# Designing a minibinder for a CBS domain-containing protein

The target is a CBS domain-containing protein: MIAQEFKDFLKPLLKDALTPAEELAIFIDTHKTDHVMLLLANNGFSRVPVLTKDKKYVGTISMSDIVKYQKEEGVDNEKLAALDISYMTNGSYATVSPNADLTEVMHKLVDANFLPVVEADGTFLGIITRKTILKALNNLLHEFTNDYTLTKK

The starting binder: NNSLAGLSDEEAKEVRKRRKRGFKKTQDPPGARIFAKEAVEILGEWAEKVKLSKKLLKDIKLYHKIFKKIVDNGSLDELLALWDELDELLQ

Modelled complex:
């Protein structure tokens, strides 16, 4: 178990791993499925966060979620196109709180491609990815080495 | 307030400067080694899941190797003695 002093040292580095919500592609839960499918396909997005108009987290959506919904519900293309994506938004995708520590985030990123960061009240703050965590680890290693150089003198 | 007993005046000044970074330089930081052991395991699992992205996989493997060197050398002081090698790896 990591000592509490070291956990406190790590917390500022995790804040740098957050990609803020305003930098992200997001969908609103009342967006129509045909528009979302076009945007997913044309932009090459595999999975995108879905929020309410008030920026509350609903879940994530992928082309696979849409196709699964259509097959399971038996709806034709015309009906599917006119549905709100709230009908097929995946609410079970893993999230973390803004208070999560680095190792919890890293463990969840074993299976998740990114992690939505969601406050207790449901407010969506952004995402963390494997790439942004690697950048945070790089910063950690540089902090260690800089401190060693000062001590050696 | 941590004790600074047993340090020279110069060492005590340096320790005080570094405390706002949240990391004590005059001791082997046991949290750093524990974290490195966990990082080795988790980055190994990431590498198994990310095989299709050559760029990301290469970066994951780099940090796995770095944290494994931390584990194998046992302490922050030993890691810092290998800094030239680690700096090459971080390029």
């Amino acid at each position: 178990m990591i000592a509490q002093e070291f956990k406190d040292f790590l917390k500022p580095l995790l804040k740098d791993a957050l990609t803020p919500a305003e930098e992200l592609a997001i969908f609103i839960d009342t967006h129509k499925t045909d528009h979302v499918m076009l945007l997913l396909a044309n932009n090459g997005f595999s999975r995108v966060p879905v929020l309410t108009k008030d920026k509350k987290y609903v879940g994530t959506i992928s082309m696979s979620d849409i196709v699964k919904y259509q097959k399971e519900e038996g709806v034709d293309n015309e009906k599917l196109a006119a549905l709100d994506i709230s009908y097929m938004t995946n609410g079970s995708y893993a999230t973390v709180s803004p208070n999560a520590d680095l190792t919890e985030v890293m463990h969840k990123l074993v299976d998740a491609n990114f992690l939505p960061v969601v406050e207790a009240d449901g407010t969506f703050l952004g995402i963390i990815t494997r790439k942004t965590i690697l950048k945070a680890l790089n910063n950690l290693l540089h902090e260690f080495t800089n401190d060693y150089t000062l001590t050696k003198k | 307030n941590n004790s600074l007993a047993g340090l020279s005046d110069e060492e005590a000044k340096e320790v005080r400067k570094r405390r706002k970074r949240g990391f004590k330089k005059t001791q082997d930081p046991p949290g750093a080694r524990i974290f490195a052991k966990e990082a080795v395991e988790i980055l190994g699992e990431w590498a198994e899941k990310v095989k299709l992205s050559k760029k990301l996989l290469k970066d994951i493997k780099l940090y796995h190797k770095i944290f494994k060197k931390i584990v194998d050398n046992g302490s922050l002081d030993e890691l810092l003695a290998l800094w030239d090698e680690l700096d090459e790896l971080l390029q």

All structures and binding effects described here are computed predictions, not measurements.

## Helix 3 and helix 1

Round 1. Imagine the starting binder with only Y63->N changed. How would its affinity compare?

Result: Predicted affinity is far lower. In helix 3, Y63 lies against target L134, N138 and L141 and hydrogen-bonds to N138. The variant cannot be placed reliably, probably because asparagine lacks the ring's reach and surface.

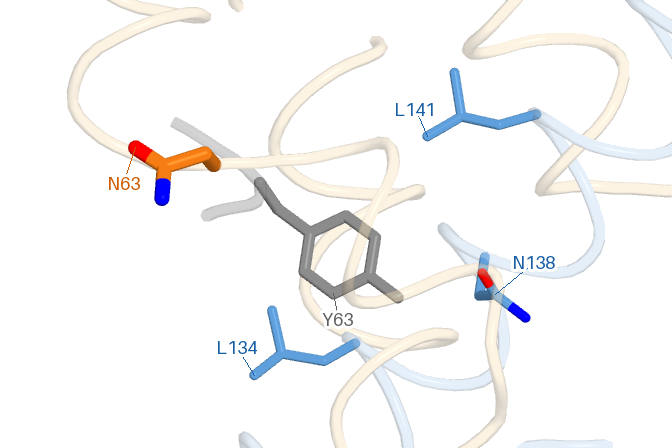
Y63->N near target L134, N138 and L141, with the old side chain gray, the new one orange and target residues blue. Here and below, any dashes link polar atoms that lie close in one sampled model; the text follows the consensus of the predictions, so the two can differ.

Round 2. With L56->I in helix 3, does the binder become less sticky?

Result: Yes, it is predicted to be less sticky. L56 rests on target R130 and K131. Isoleucine branches nearer the backbone and may fit less well, though the variant's position is uncertain.

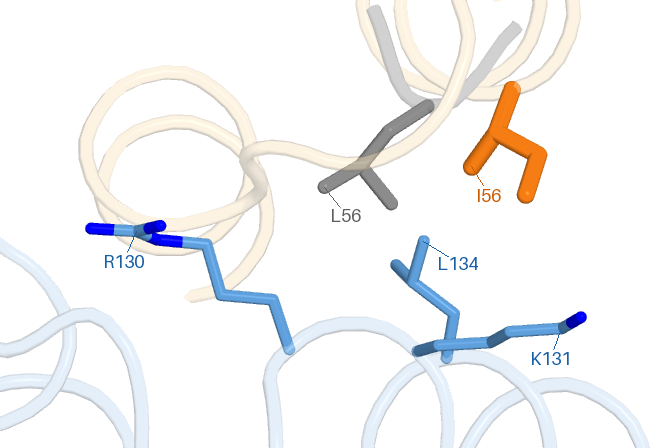
L56->I near target R130, K131 and L134.

Round 3. Do R18->A and G22->A in helix 1 affect binding?

Result: They seem to: modelled binding weakens sharply, and no dependable complex emerges. R18 only grazes target L150 and G22 has no stable partner, so the contacts do not explain the loss.

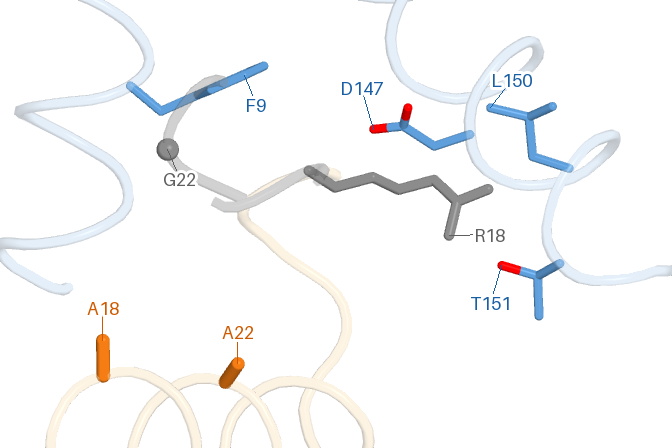
R18->A and G22->A near target F9, D147 and L150.

Round 4. Does T26->M in helix 1 reduce binding?

Result: No, it greatly increases predicted binding, and this variant becomes the running best. T26 has no lasting contact, whereas methionine reaches target L141 and F144, plausibly burying their hydrophobic surface. The binder also shifts: its I60 meets target L134 and its W83 meets L141 and H142, while its F23 and I34 lose contacts near the target's N-terminus.

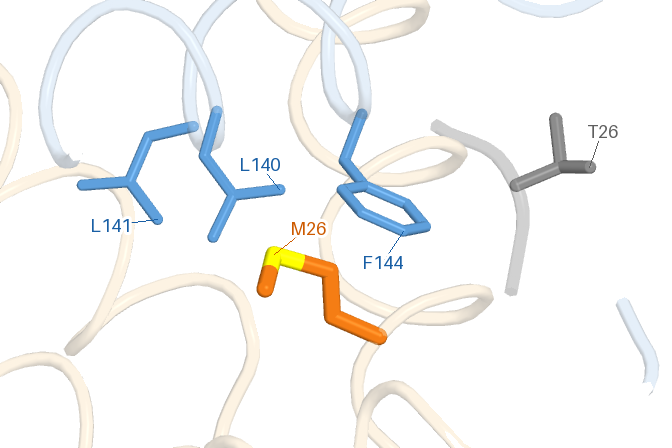
T26->M near target L140, L141 and F144.

## Helices 2 and 3 and their connecting loop

Round 5. Suppose the running best gains only the loop mutation V50->M. How would affinity compare?

Result: Computed affinity is lower. Both side chains touch target R130, and binder R18 even adds a contact with target T145, leaving the cause unclear.

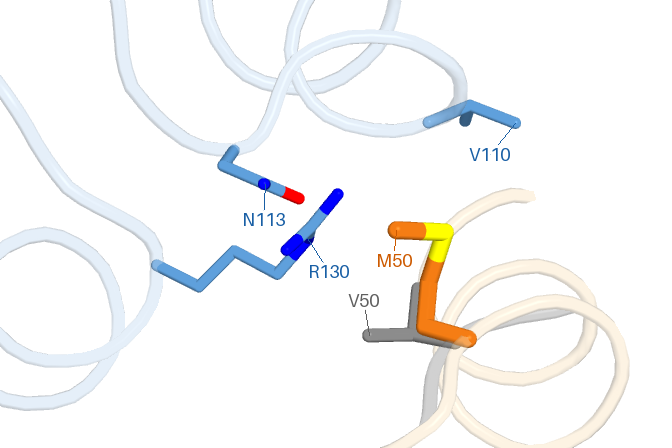
V50->M near target V110, N113 and R130.

Round 6. Does F35->M in helix 2 loosen the binder's grip?

Result: Yes, the predicted grip is much weaker. F35 fills a pocket formed by target F6, L10, L102, T103, M106, L137 and L140. Methionine keeps only F6, L10 and L140, suggesting that a flexible chain cannot replace the broad ring. A new hydrogen bond from binder E38 to target T103 does not compensate.

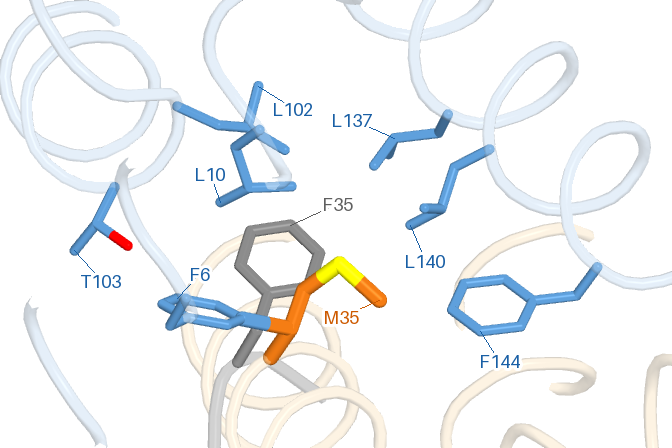
F35->M near target F6, L10, L102 and L140.

Round 7. Does I70->N in helix 3 make a difference?

Result: Apparently so: modelled binding falls steeply, with no trustworthy placement. I70 makes no consistent target contact, so a polar replacement may instead disturb the binder's own packing.

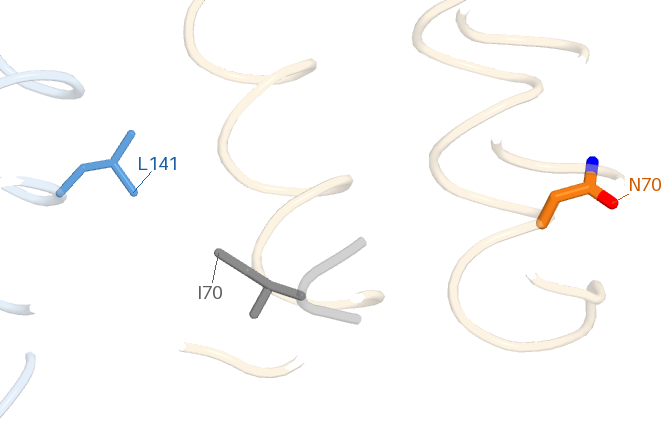
I70->N near target L141.

Round 8. Do A39->L in helix 2 and F67->L in helix 3 reduce binding?

Result: Yes, predicted binding drops greatly. A39 brushes target M106, while F67 covers target L137 and L141. The variant has no reliable binding position. Crowding at 39, loss of the ring at 67, or both could be responsible.

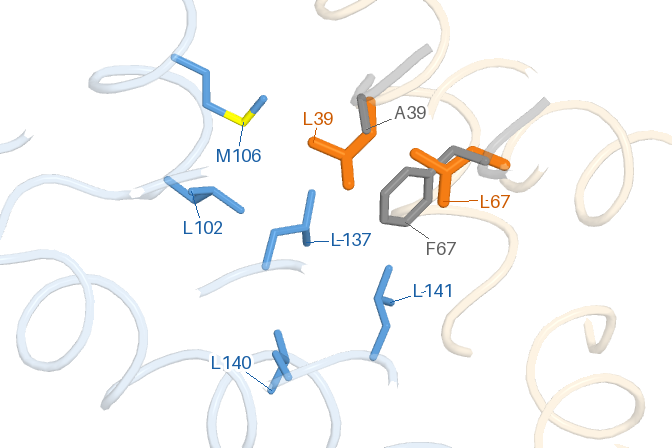
A39->L and F67->L near target M106, L137 and L141.

Round 9. Picture the running best with D59->E in helix 3. How would affinity compare?

Result: Predicted affinity is much higher, and D59->E joins T26->M in the running best. Aspartate scarcely reaches target L134. Glutamate, one carbon longer, settles against it and forms a salt bridge with target K131, so reach probably matters. The backbone of binder N2 also gains a hydrogen bond to target H142.

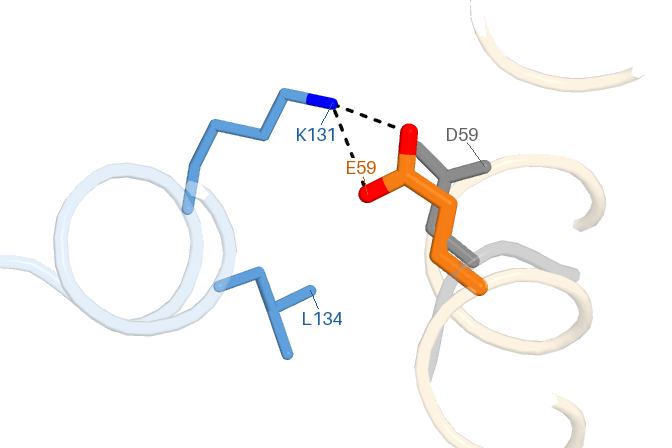
D59->E near target K131 and L134.

## Helix 1 and the interface edges

Round 10. With G22->I in helix 1, does the binder become less sticky?

Result: Yes, far less sticky in the prediction. G22 now skims target F144 and T145, and isoleucine presses against both and L141. However, binder N2, R19 and R21 lose their links to target H142, T145 and D147, respectively. The added bulk may push neighbouring residues away.

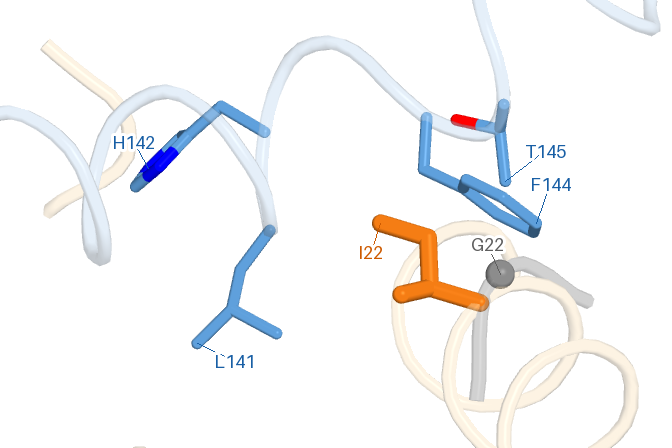
G22->I near target L141, F144 and T145.

Round 11. Do A32->D and K49->M in helix 2 affect binding?

Result: They seem to: computed binding weakens greatly. A32 nestles against target F6 and F144, whereas aspartate only grazes A3 and F6. M49 turns a faint touch on target V110 into packing against V110 and R130, but binder F35, V50 and E59 lose contacts. A charge beside aromatic rings is a plausible cause, though neither mutation is tested alone.

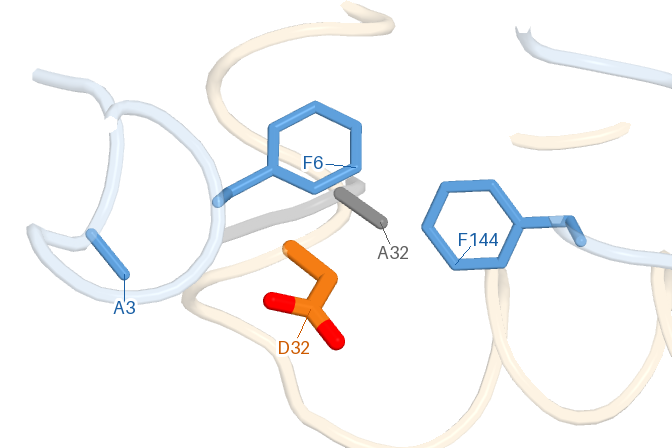
A32->D near target A3, F6 and F144.

Round 12. Do R19->N in helix 1 and E59->Q in helix 3 reduce binding?

Result: Yes, by a large predicted margin. Position 19 still touches target T145, but neutral Q59 loses the salt bridge to target K131 and most contact with L134. That may explain the drop, although the mutations come together and other contacts also rearrange.

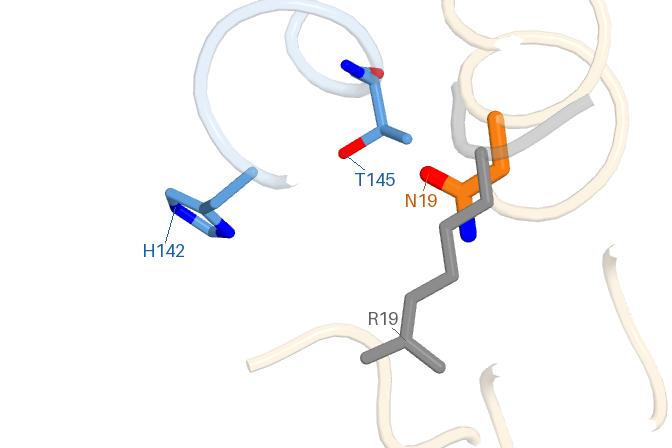
R19->N near target H142 and T145.

## The central face of helix 2

Round 13. Imagine changing only F35->Y. How would affinity compare?

Result: Expected affinity is far lower. Tyrosine keeps target F6 but exchanges L102, M106, L137 and L140 for K7 and L10. Its hydroxyl is probably poorly accommodated in the largely nonpolar pocket.

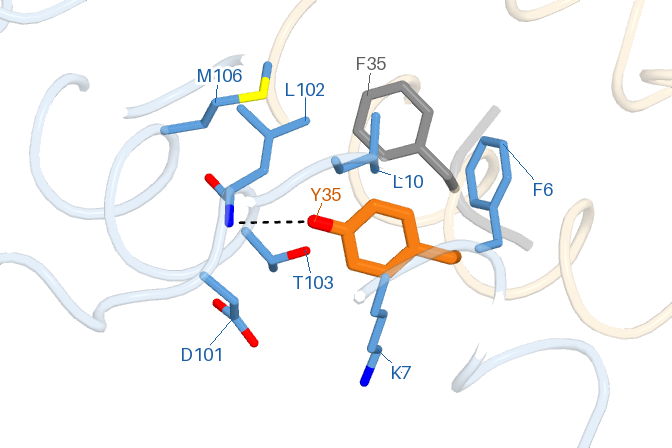
F35->Y near target F6, K7, L10 and M106.

Round 14. Does W46->Q in helix 2 make the binder less sticky?

Result: Yes, modelled binding is much weaker. W46 spreads over target M106, L109, V110, R130, I133 and L134 and hydrogen-bonds to the M106 backbone. The variant finds no convincing placement, likely because glutamine can donate a hydrogen bond but cannot cover that surface.

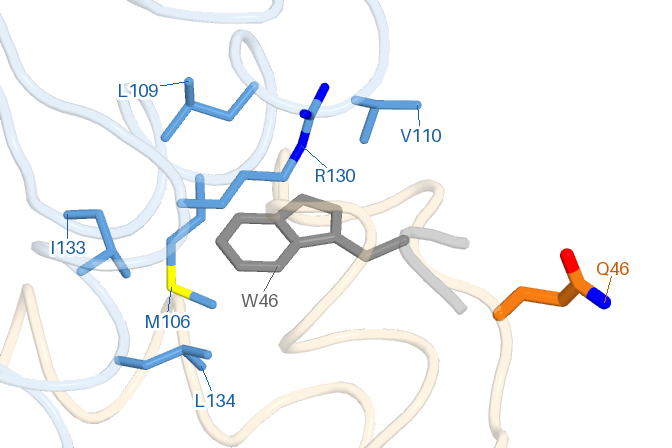
W46->Q near target M106, V110, R130 and I133.

Round 15. Do I34->M and I42->P in helix 2 alter binding?

Result: They appear to: predicted binding weakens. M34 adds contact with target F6, while position 42 keeps target M106 and trades H107 for T103. Binder F35 loses target M106, and binder Y63 loses a hydrogen bond to the backbone of target L134. Proline may distort the helix, but its effect is not isolated.

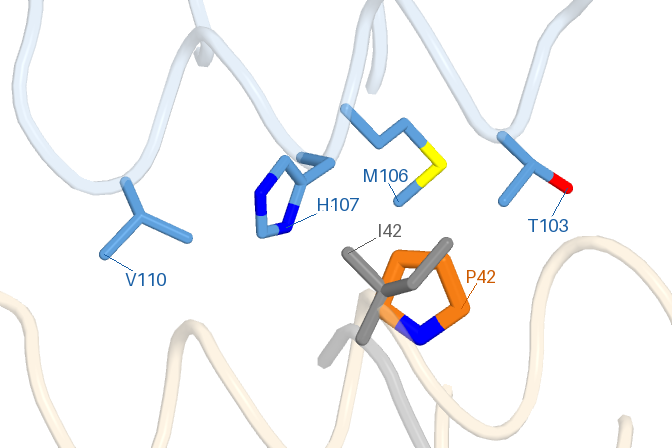
I42->P near target T103, M106 and H107.

## The flanking loop, helices 3 and 4, and the pocket

Round 16. Do P29->N in the loop before helix 2 and I60->V in helix 3 reduce binding?

Result: No, predicted binding increases, and both enter the running best. N29 rests against target M1, which proline hardly reaches, and the smaller V60 retains target L134. Binder V50 gains target V110, though polar links to target H142 and D147 disappear. Either mutation, or both, could supply the benefit.

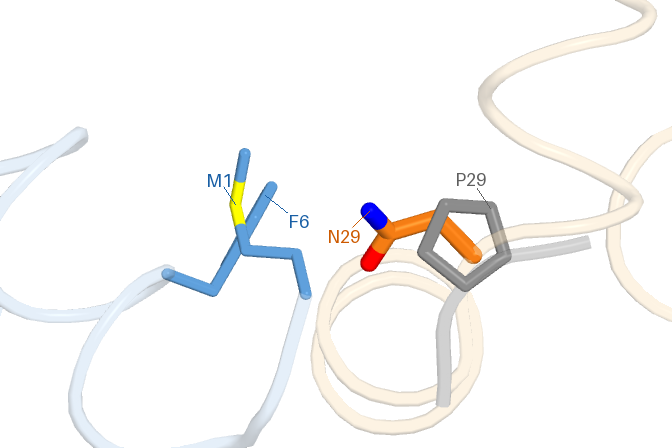
P29->N near target M1 and F6.

Round 17. Suppose only L86->F changes, in helix 4. How would affinity compare?

Result: Computed affinity is lower. Leucine lightly touches target N138 and L141. Phenylalanine leans on polar N138, perhaps a poor match for its ring. Binder Y63 and F67 gain target L141, but binder W83 loses target T145.

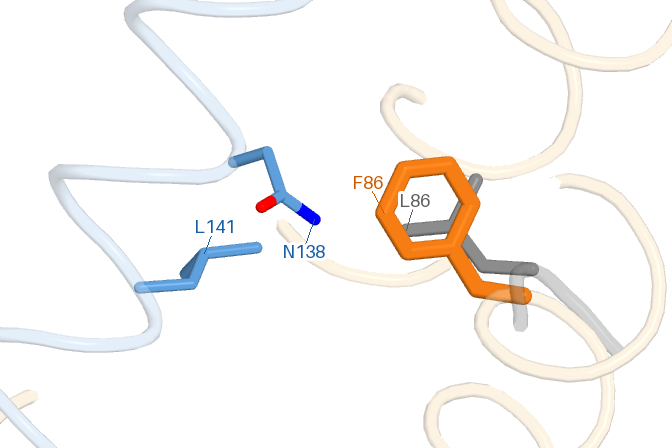
L86->F near target N138 and L141.

Round 18. With F35->I in helix 2, does the binder hold less tightly?

Result: Yes, its predicted hold is far weaker. Of the target's pocket residues, isoleucine retains only L10, and gains at binder A32, E59 and F67 do not compensate. The branched side chain seems too short to fill the space.

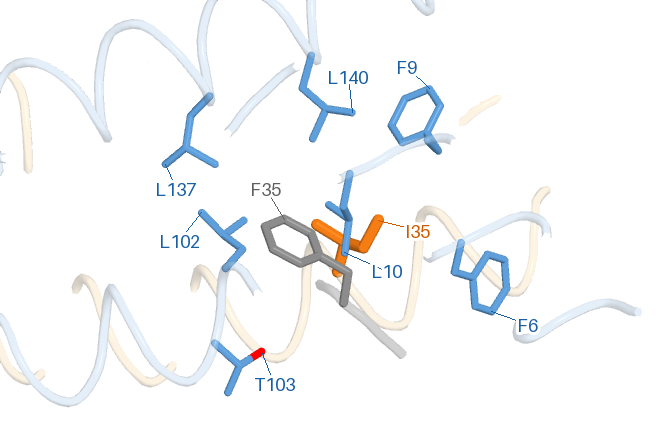
F35->I near target F6, L10, L102 and L137.

## What the target wants at its interface

The best design carries T26->M, P29->N, D59->E and I60->V, and is predicted to bind far better than the start: NNSLAGLSDEEAKEVRKRRKRGFKKMQDNPGARIFAKEAVEILGEWAEKVKLSKKLLKEVKLYHKIFKKIVDNGSLDELLALWDELDELLQ

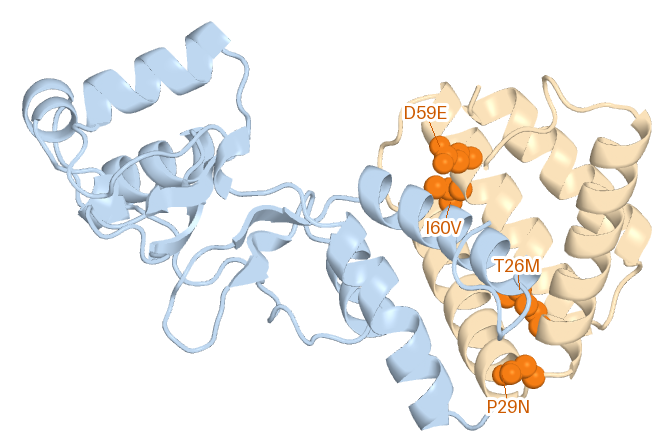
The final complex, with the target pale blue, the binder pale orange and side chains that differ from the start as orange spheres.

The predictions favor aromatic anchors on the binder: phenylalanine at 35 in the pocket around target F6 and M106, tryptophan at 46 between target M106 and L134, and tyrosine at 63 against target N138. At 35, methionine, tyrosine and isoleucine all fall far short.

Around these anchors, they favor methionine at 26 against target F144 and glutamate at 59 against target L134, although the salt bridge to target K131 is absent from the final model. Binder N29 and V60 are supported only as a pair.

They also favor keeping binder G22, V50, L56 and L86, and retaining I70 despite its lack of steady target contact. The changes to avoid are shrinking an anchor, adding bulk at 22, 50 or 86 and, on the less certain evidence of paired mutations, placing a negative charge at 32 or proline at 42.